An antibody Fv against a Hyphomicrobiales PH domain-containing protein

The starting design is an antibody Fv that sits across helices of a PH domain-containing protein from Hyphomicrobiales. Nothing here is measured: structures and outcomes are all predictions.

Target: MSVRPGTERKVPEEQKMDLLERLGALHHALQLGATVEDTQAWMQALVAIRREVEADPASDRYDRETVDVMERKIAELVSEIVAGKAEPDFKPARTWVAALGAAVHRRRSAAAGNGGESGTKLN

Starting design: VH: EVQLVQSGAEVKKPGASVKVSCKASGYTFTSYAIHWVRQAPGQGLEWIGYINPKDGGTTYRRKFQGRVTMTADTSTSTVYMELSSLRSEDTAVYYCARDNYEIGPLGVFAYWGQGTLVTVSS VL: DVQVTQSPSSLSASVGDRVTITCRSSQSLSYDFDVNFLSWYLHKPGKAPQLLIYEADDRASGVPDRFSGSGSGTDFTLTISSLQPEDFATYYCQQRFGLPVTFGQGTKVEIK

Co-folded model of the target and the binder:
């Protein structure tokens, strides 16, 4: 088995991970004690999350706005950590990861319960 | 301090339209969504929709789709909600409210306008 | 659409009483993320609604300690530990699990 450089050759491993699993792992990682090194993994997770949301034909304005805010709040948190802030504020980032998770659950519940989901069809 | 100041009360006939304004101050207007919520007499609060003032994008509750239009004027920091084809059941106090979070539709409202009574009667 | 239902619809109480209002959601408002998309508002006639509690248990800025929220998932509670004269109002829970935003039908707290 050959030694791979720092990135897993198995790009499919990232693509095999379910979106809710990615969001759960990111939410768990967004905690006090996180290091600058941890933030690099967060930024990679954000790229994967955005790709998956944008690739889903069921995504709407709500989903895209939620990803936009989540990315901004994580970027703000990263800036605080890099600047060495004693108590970085993790709450906005955690809230918006949870908001995207709720949106994914909503879409999956609508698909599973399929019976003409209404009231949530936006725009 | 964040303030939302709404236009005055309106009396309308069935079939007409009404346009309510909400002037924002004390914050960066384009950074936060503005939502509209109404309360009919003897009823609870009912969400209508929101506008993202940065790009003018809107999301409306399905029952209002086709009758409501929200717009934003960044030069005056003012949001407008127009409701058309008015019926007596549209009689309500209409509130604008700022989303407490940056643009993104979480719907937590710490800041509200004073309300605008719209009365629809023949 | 996610519905929230409050109980009771009204209650009578005296100043100093402990008041408890419940809100039940038709779907979970947490979805495994330790954040509950549930808020509580106070509303008096002729005034704008006032945010009391967000994310189920966080007090909004300037809200007195006598107001507290609890619960997760589908069952939530607003508690007023010692009712004050200014607390006679209608209280609304509000959920935000995606869209649309929906409010409970309200709980009117009246002077006994």

Numbering is sequential along each chain. Antibody residues are marked heavy or light; unmarked residues are the target's. Heavy Tyr50 and heavy Asn52 hydrogen-bond to Glu65, while the third heavy loop covers Trp96 and pairs with Lys73. Light-chain aromatic rings lie against Gly24, His27 and the stretch from Ala98 to Arg106. Each round alters the template, the best design so far.

Round 1 changes light arginine 96 to asparagine and light leucine 99 to glutamate, and is predicted to improve binding. Light position 96 only grazes Tyr62, before and after. Light Glu99 stays against Tyr62 but trades Leu122 packing for a backbone hydrogen bond with Gly119. The heavy chain also gains hydrogen bonds to Arg72 and Trp96. Neither change can be credited alone, and both enter the template.

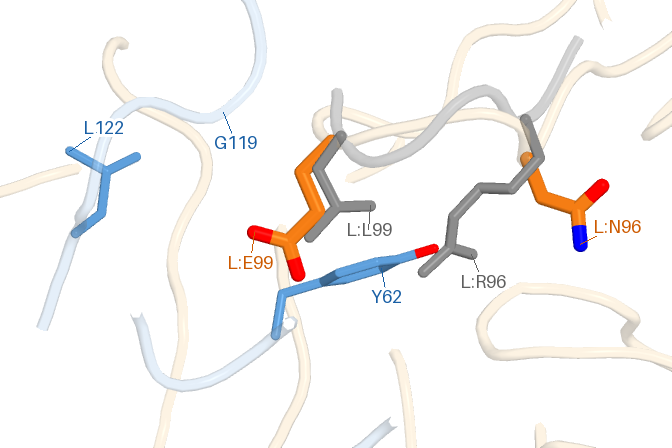
Light arginine 96 to asparagine and leucine 99 to glutamate near Tyr62, Gly119 and Leu122, with old side chains gray, new ones orange and target residues blue. Each close-up shows one of several predicted models, with close polar atoms joined by dashes; the text follows the consensus of the predictions, so the two can differ.

In round 2, heavy alanine 33 to serine with heavy isoleucine 103 to leucine is predicted to improve binding. Heavy Ser33 now brushes Glu65, while heavy position 103 has no lasting contact either way. Light Tyr31 gains packing against Gly101, but other interactions lapse, so the contacts leave the gain unexplained. Both changes are kept.

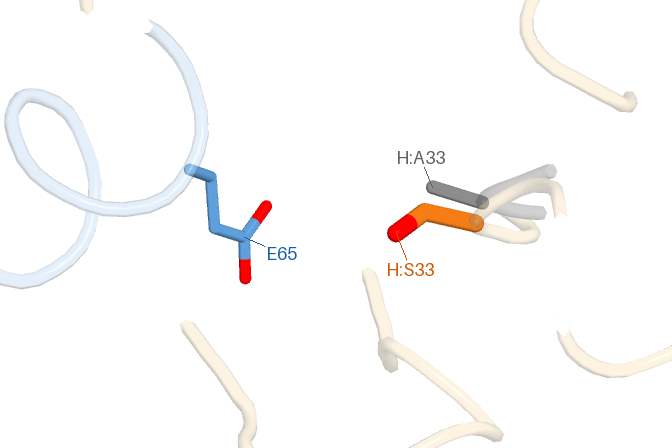
Heavy alanine 33 to serine, beside Glu65.

Round 3, light phenylalanine 37 to isoleucine, is predicted to impair binding. The ring spans Ala99 and Ala102, whereas isoleucine reaches only Ala99. A smaller, branched side chain probably covers these alanines less well. The template stands.

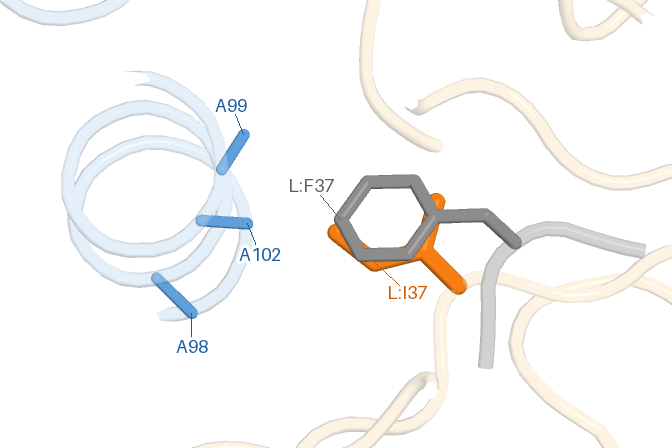
Light phenylalanine 37 to isoleucine, with Ala98, Ala99 and Ala102.

Round 4 combines heavy serine 31 to tyrosine with light phenylalanine 33 to tyrosine, leaving predicted binding about the same. Heavy Tyr31 adds packing against Arg72, but heavy Tyr32 loses its hydrogen bond there. Light Tyr33 holds His27 while releasing Gly24 and Ala98. Gains and losses may cancel, and neither change is kept.

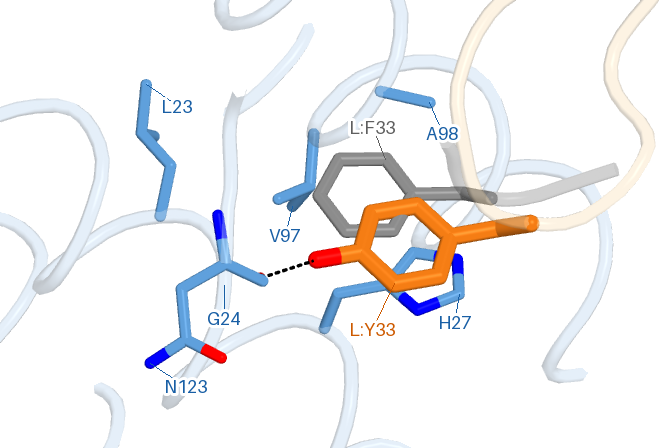
Light phenylalanine 33 to tyrosine, near Gly24, His27 and Ala98.

In round 5, heavy tyrosine 32 to tryptophan and light phenylalanine 33 to serine are predicted to impair binding greatly. Heavy Trp32 loses the hydrogen bond to Arg72, light Ser33 gives up Gly24, His27 and Ala98, and the antibody shifts on the target. Losing anchors in both chains plausibly unsettles it. The pair is discarded.

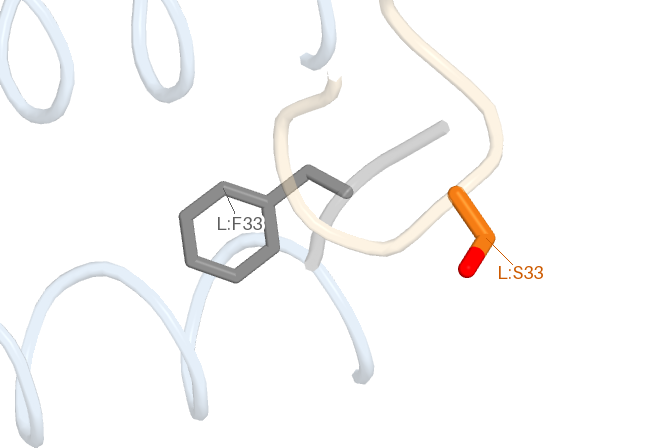
Light phenylalanine 33 to serine, with the old binder overlaid on the new pose and no target residue within drawing range.

Round 6 changes light aspartate 58 to tryptophan and light glutamate 99 to tyrosine, with little effect on predicted binding. Light Trp58 rests against Lys91 instead of forming a salt bridge, and light Glu55 takes up that pairing, perhaps compensating. Light Tyr99 meets Tyr62 as the glutamate does. The template is unchanged.

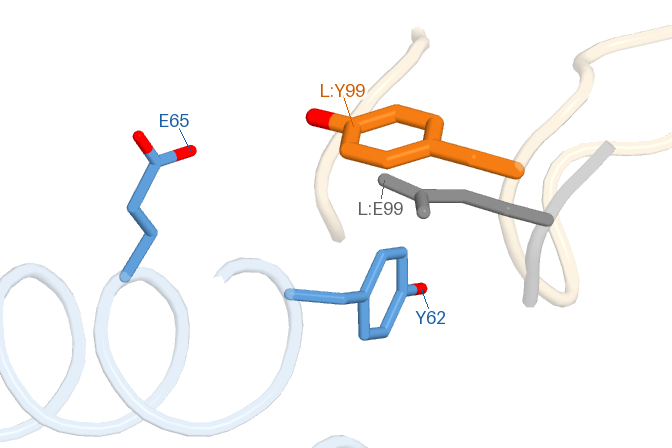
Light glutamate 99 to tyrosine, with Tyr62 and Glu65.

Heavy asparagine 52 to tyrosine and light tyrosine 31 to valine, in round 7, are predicted to impair binding. Heavy Tyr52 still touches Glu65 but loses the hydrogen bond, although other heavy residues form new ones. Light Val31 no longer reaches Gly101, Ala102 or His105. That lost coverage is a plausible cause, though it is not isolated. Both changes are dropped.

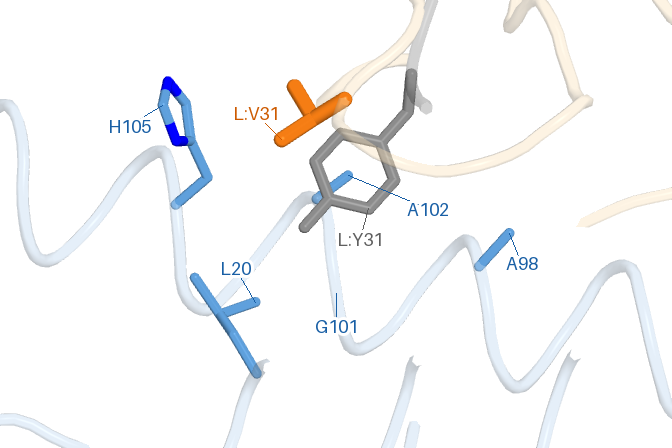
Light tyrosine 31 to valine, with Gly101, Ala102 and His105.

Round 8, heavy serine 31 to glutamine, is predicted to be neutral and is not adopted. The hydrogen bond to Arg72 persists. It comes from the antibody's backbone, which probably explains why the side chain matters little.

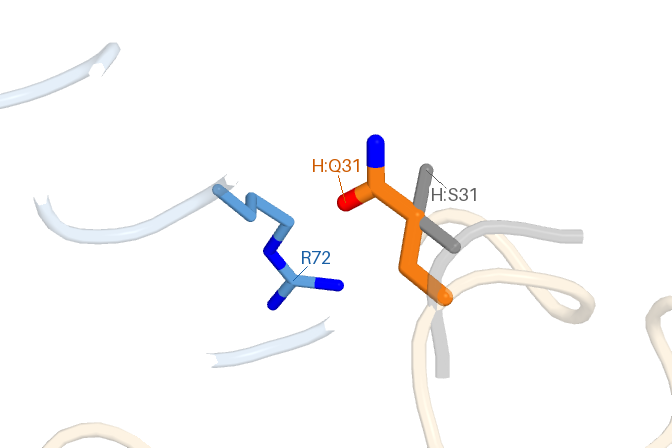
Heavy serine 31 to glutamine, beside Arg72.

Round 9 pairs heavy tyrosine 32 to glutamine with heavy glutamate 102 to aspartate, and predicted binding holds steady. Heavy Gln32 merely skims Arg72, losing the hydrogen bond. Heavy Asp102 preserves the salt bridge to Lys73, though near the like-charged Glu76. Restored light-chain contacts with Ala98 and Lys91 may offset these costs. Neither change is retained.

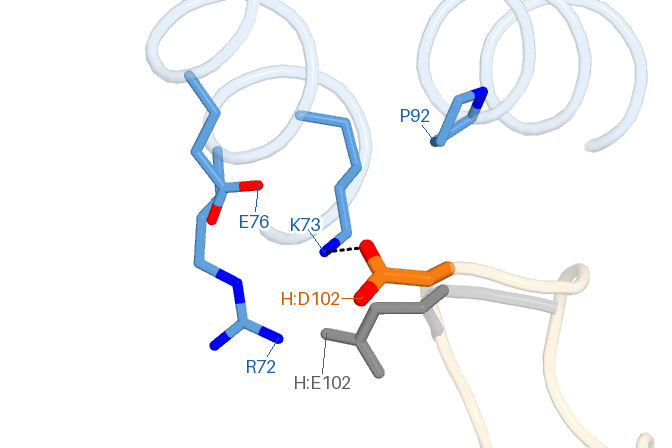
Heavy glutamate 102 to aspartate, among Arg72, Lys73, Glu76 and Pro92.

In round 10, light phenylalanine 97 to asparagine is predicted to improve binding. The ring lies against Ala102 and Arg106; the amide leaves Ala102 but stays against Arg106 and hydrogen-bonds to it. A polar partner appears to suit the arginine's charged tip better. The change joins the template.

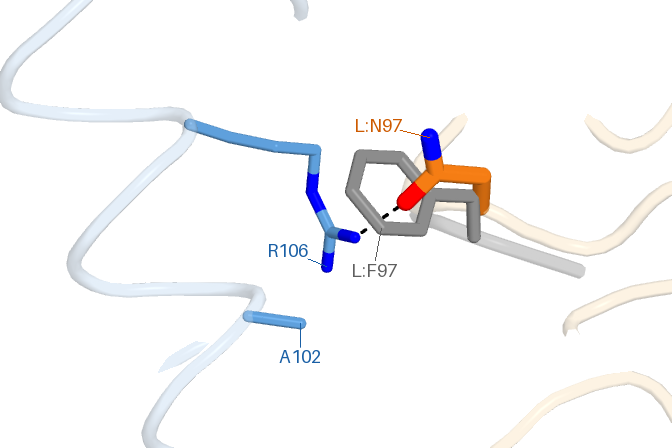
Light phenylalanine 97 to asparagine, with Ala102 and Arg106.

Round 11 changes light asparagine 97 to aspartate and light glutamate 99 to threonine, for about the same predicted binding. The hydrogen bond to Arg106 becomes a salt bridge, and light Thr99 stays against Tyr62. Light Tyr31 loses its hold on Gly101, possibly cancelling any benefit. The template stays.

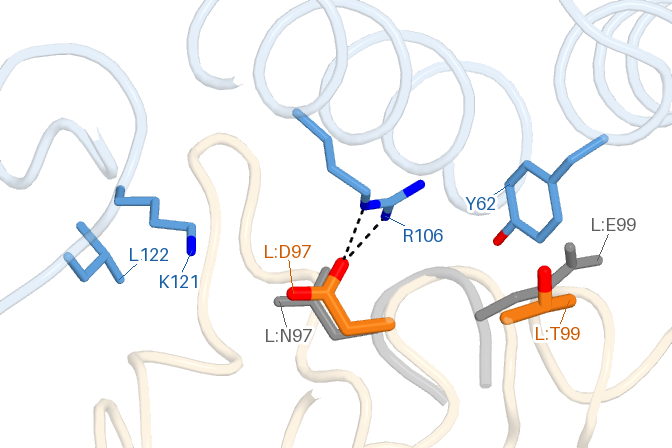
Light asparagine 97 to aspartate and glutamate 99 to threonine, near Tyr62, Arg106, Lys121 and Leu122.

Heavy glycine 57 to tyrosine, in round 12, makes little difference to predicted binding. The ring turns a glancing contact with Arg61 into packing, but heavy Tyr50 and heavy Asn52 lose their packing against Glu65. This seemingly even trade is not kept.

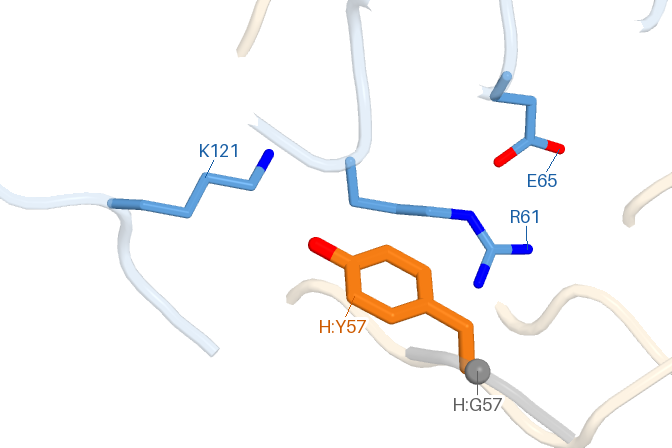
Heavy glycine 57 to tyrosine, with Arg61, Glu65 and Lys121.

Round 13, heavy proline 105 to methionine with light phenylalanine 33 to histidine, is predicted to impair binding severely. Proline fits against Thr95 and Ala99, whereas methionine only grazes Thr95 and Trp96. Light His33 loses Gly24 and His27. A looser loop and a more polar ring could each contribute, and both changes are rejected.

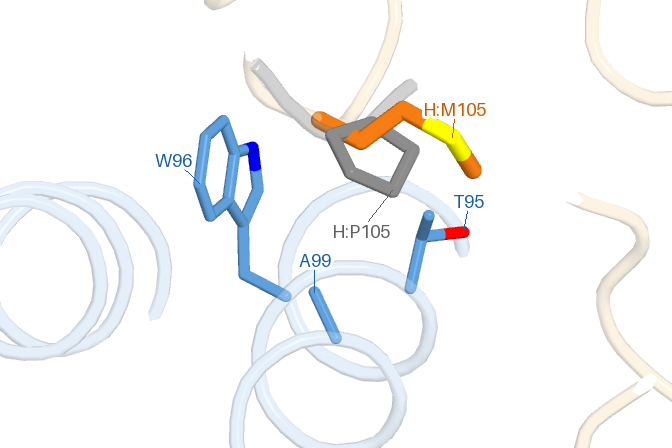
Heavy proline 105 to methionine, with Thr95, Trp96 and Ala99.

In round 14, heavy glutamate 102 to glutamine and light phenylalanine 33 to leucine leave predicted binding level. Heavy Gln102 exchanges salt bridges with Arg72 and Lys73 for a hydrogen bond to Lys73 and packing against Pro92. Light Leu33 leaves Gly24 but lies against His27 and Ala98, its backbone bonding to His27. A nonaromatic hydrophobic residue apparently can serve here. Neither change is adopted.

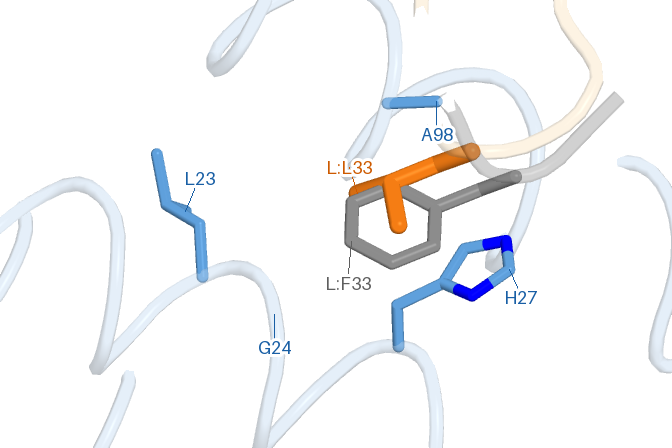
Light phenylalanine 33 to leucine, with Leu23, Gly24, His27 and Ala98.

Round 15 changes light tyrosine 31 to phenylalanine, with essentially no predicted effect. The hydrogen bond to the Gly101 backbone disappears while packing against Gly101, Ala102 and His105 remains, suggesting that the ring matters more than its hydroxyl. The template keeps tyrosine.

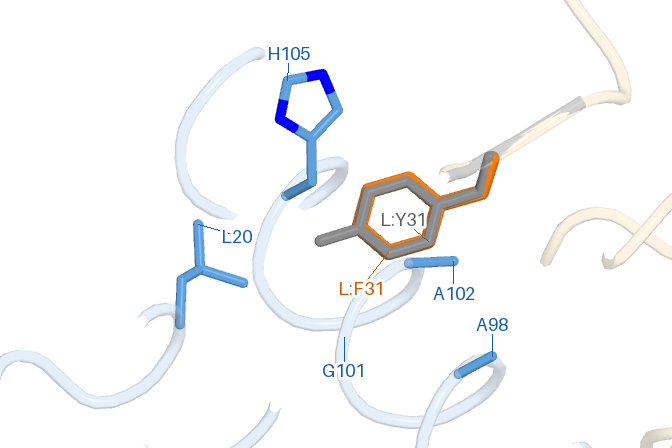
Light tyrosine 31 to phenylalanine, with Gly101, Ala102 and His105.

The best design is the template from round 10, carrying heavy Ser33 and Leu103 and light Asn96, Asn97 and Glu99. It is predicted to bind far better than the start, with a confidently modelled interface.

Final design: VH: EVQLVQSGAEVKKPGASVKVSCKASGYTFTSYSIHWVRQAPGQGLEWIGYINPKDGGTTYRRKFQGRVTMTADTSTSTVYMELSSLRSEDTAVYYCARDNYELGPLGVFAYWGQGTLVTVSS VL: DVQVTQSPSSLSASVGDRVTITCRSSQSLSYDFDVNFLSWYLHKPGKAPQLLIYEADDRASGVPDRFSGSGSGTDFTLTISSLQPEDFATYYCQQNNGEPVTFGQGTKVEIK

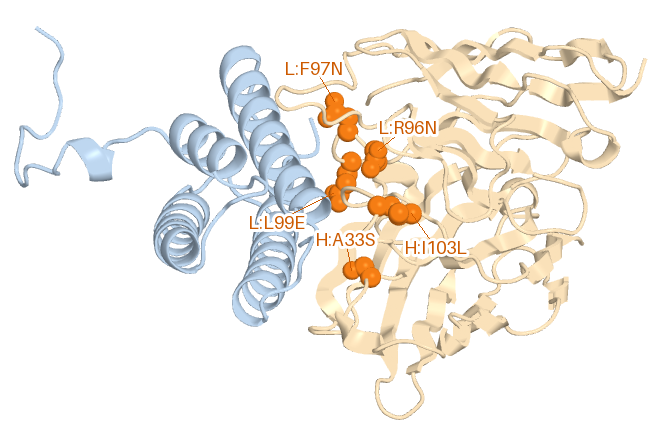
The final complex, with the target pale blue, the binder pale orange and side chains that differ from the start as orange spheres.

Against this target, the predictions favor hydrophobic cover over the helices: rings at light 31 and 37 around Ala102, phenylalanine or a similar residue at light 33 against His27, and heavy Pro105 against Thr95 and Ala99. Heavy Tyr101 and Leu106 cover Trp96, though neither is varied. At the target's charged residues they favor polar partners: asparagine or aspartate at light 97 for Arg106, an acid or amide at heavy 102 for Lys73, and possibly heavy Asn52 for Glu65. Heavy 31 and 57 and light 58 and 99 tolerate larger side chains without predicted gain. The predictions argue against isoleucine at light 37 and, from paired changes only, against valine at light 31, serine or histidine at light 33, tryptophan at heavy 32, tyrosine at heavy 52 and methionine at heavy 105.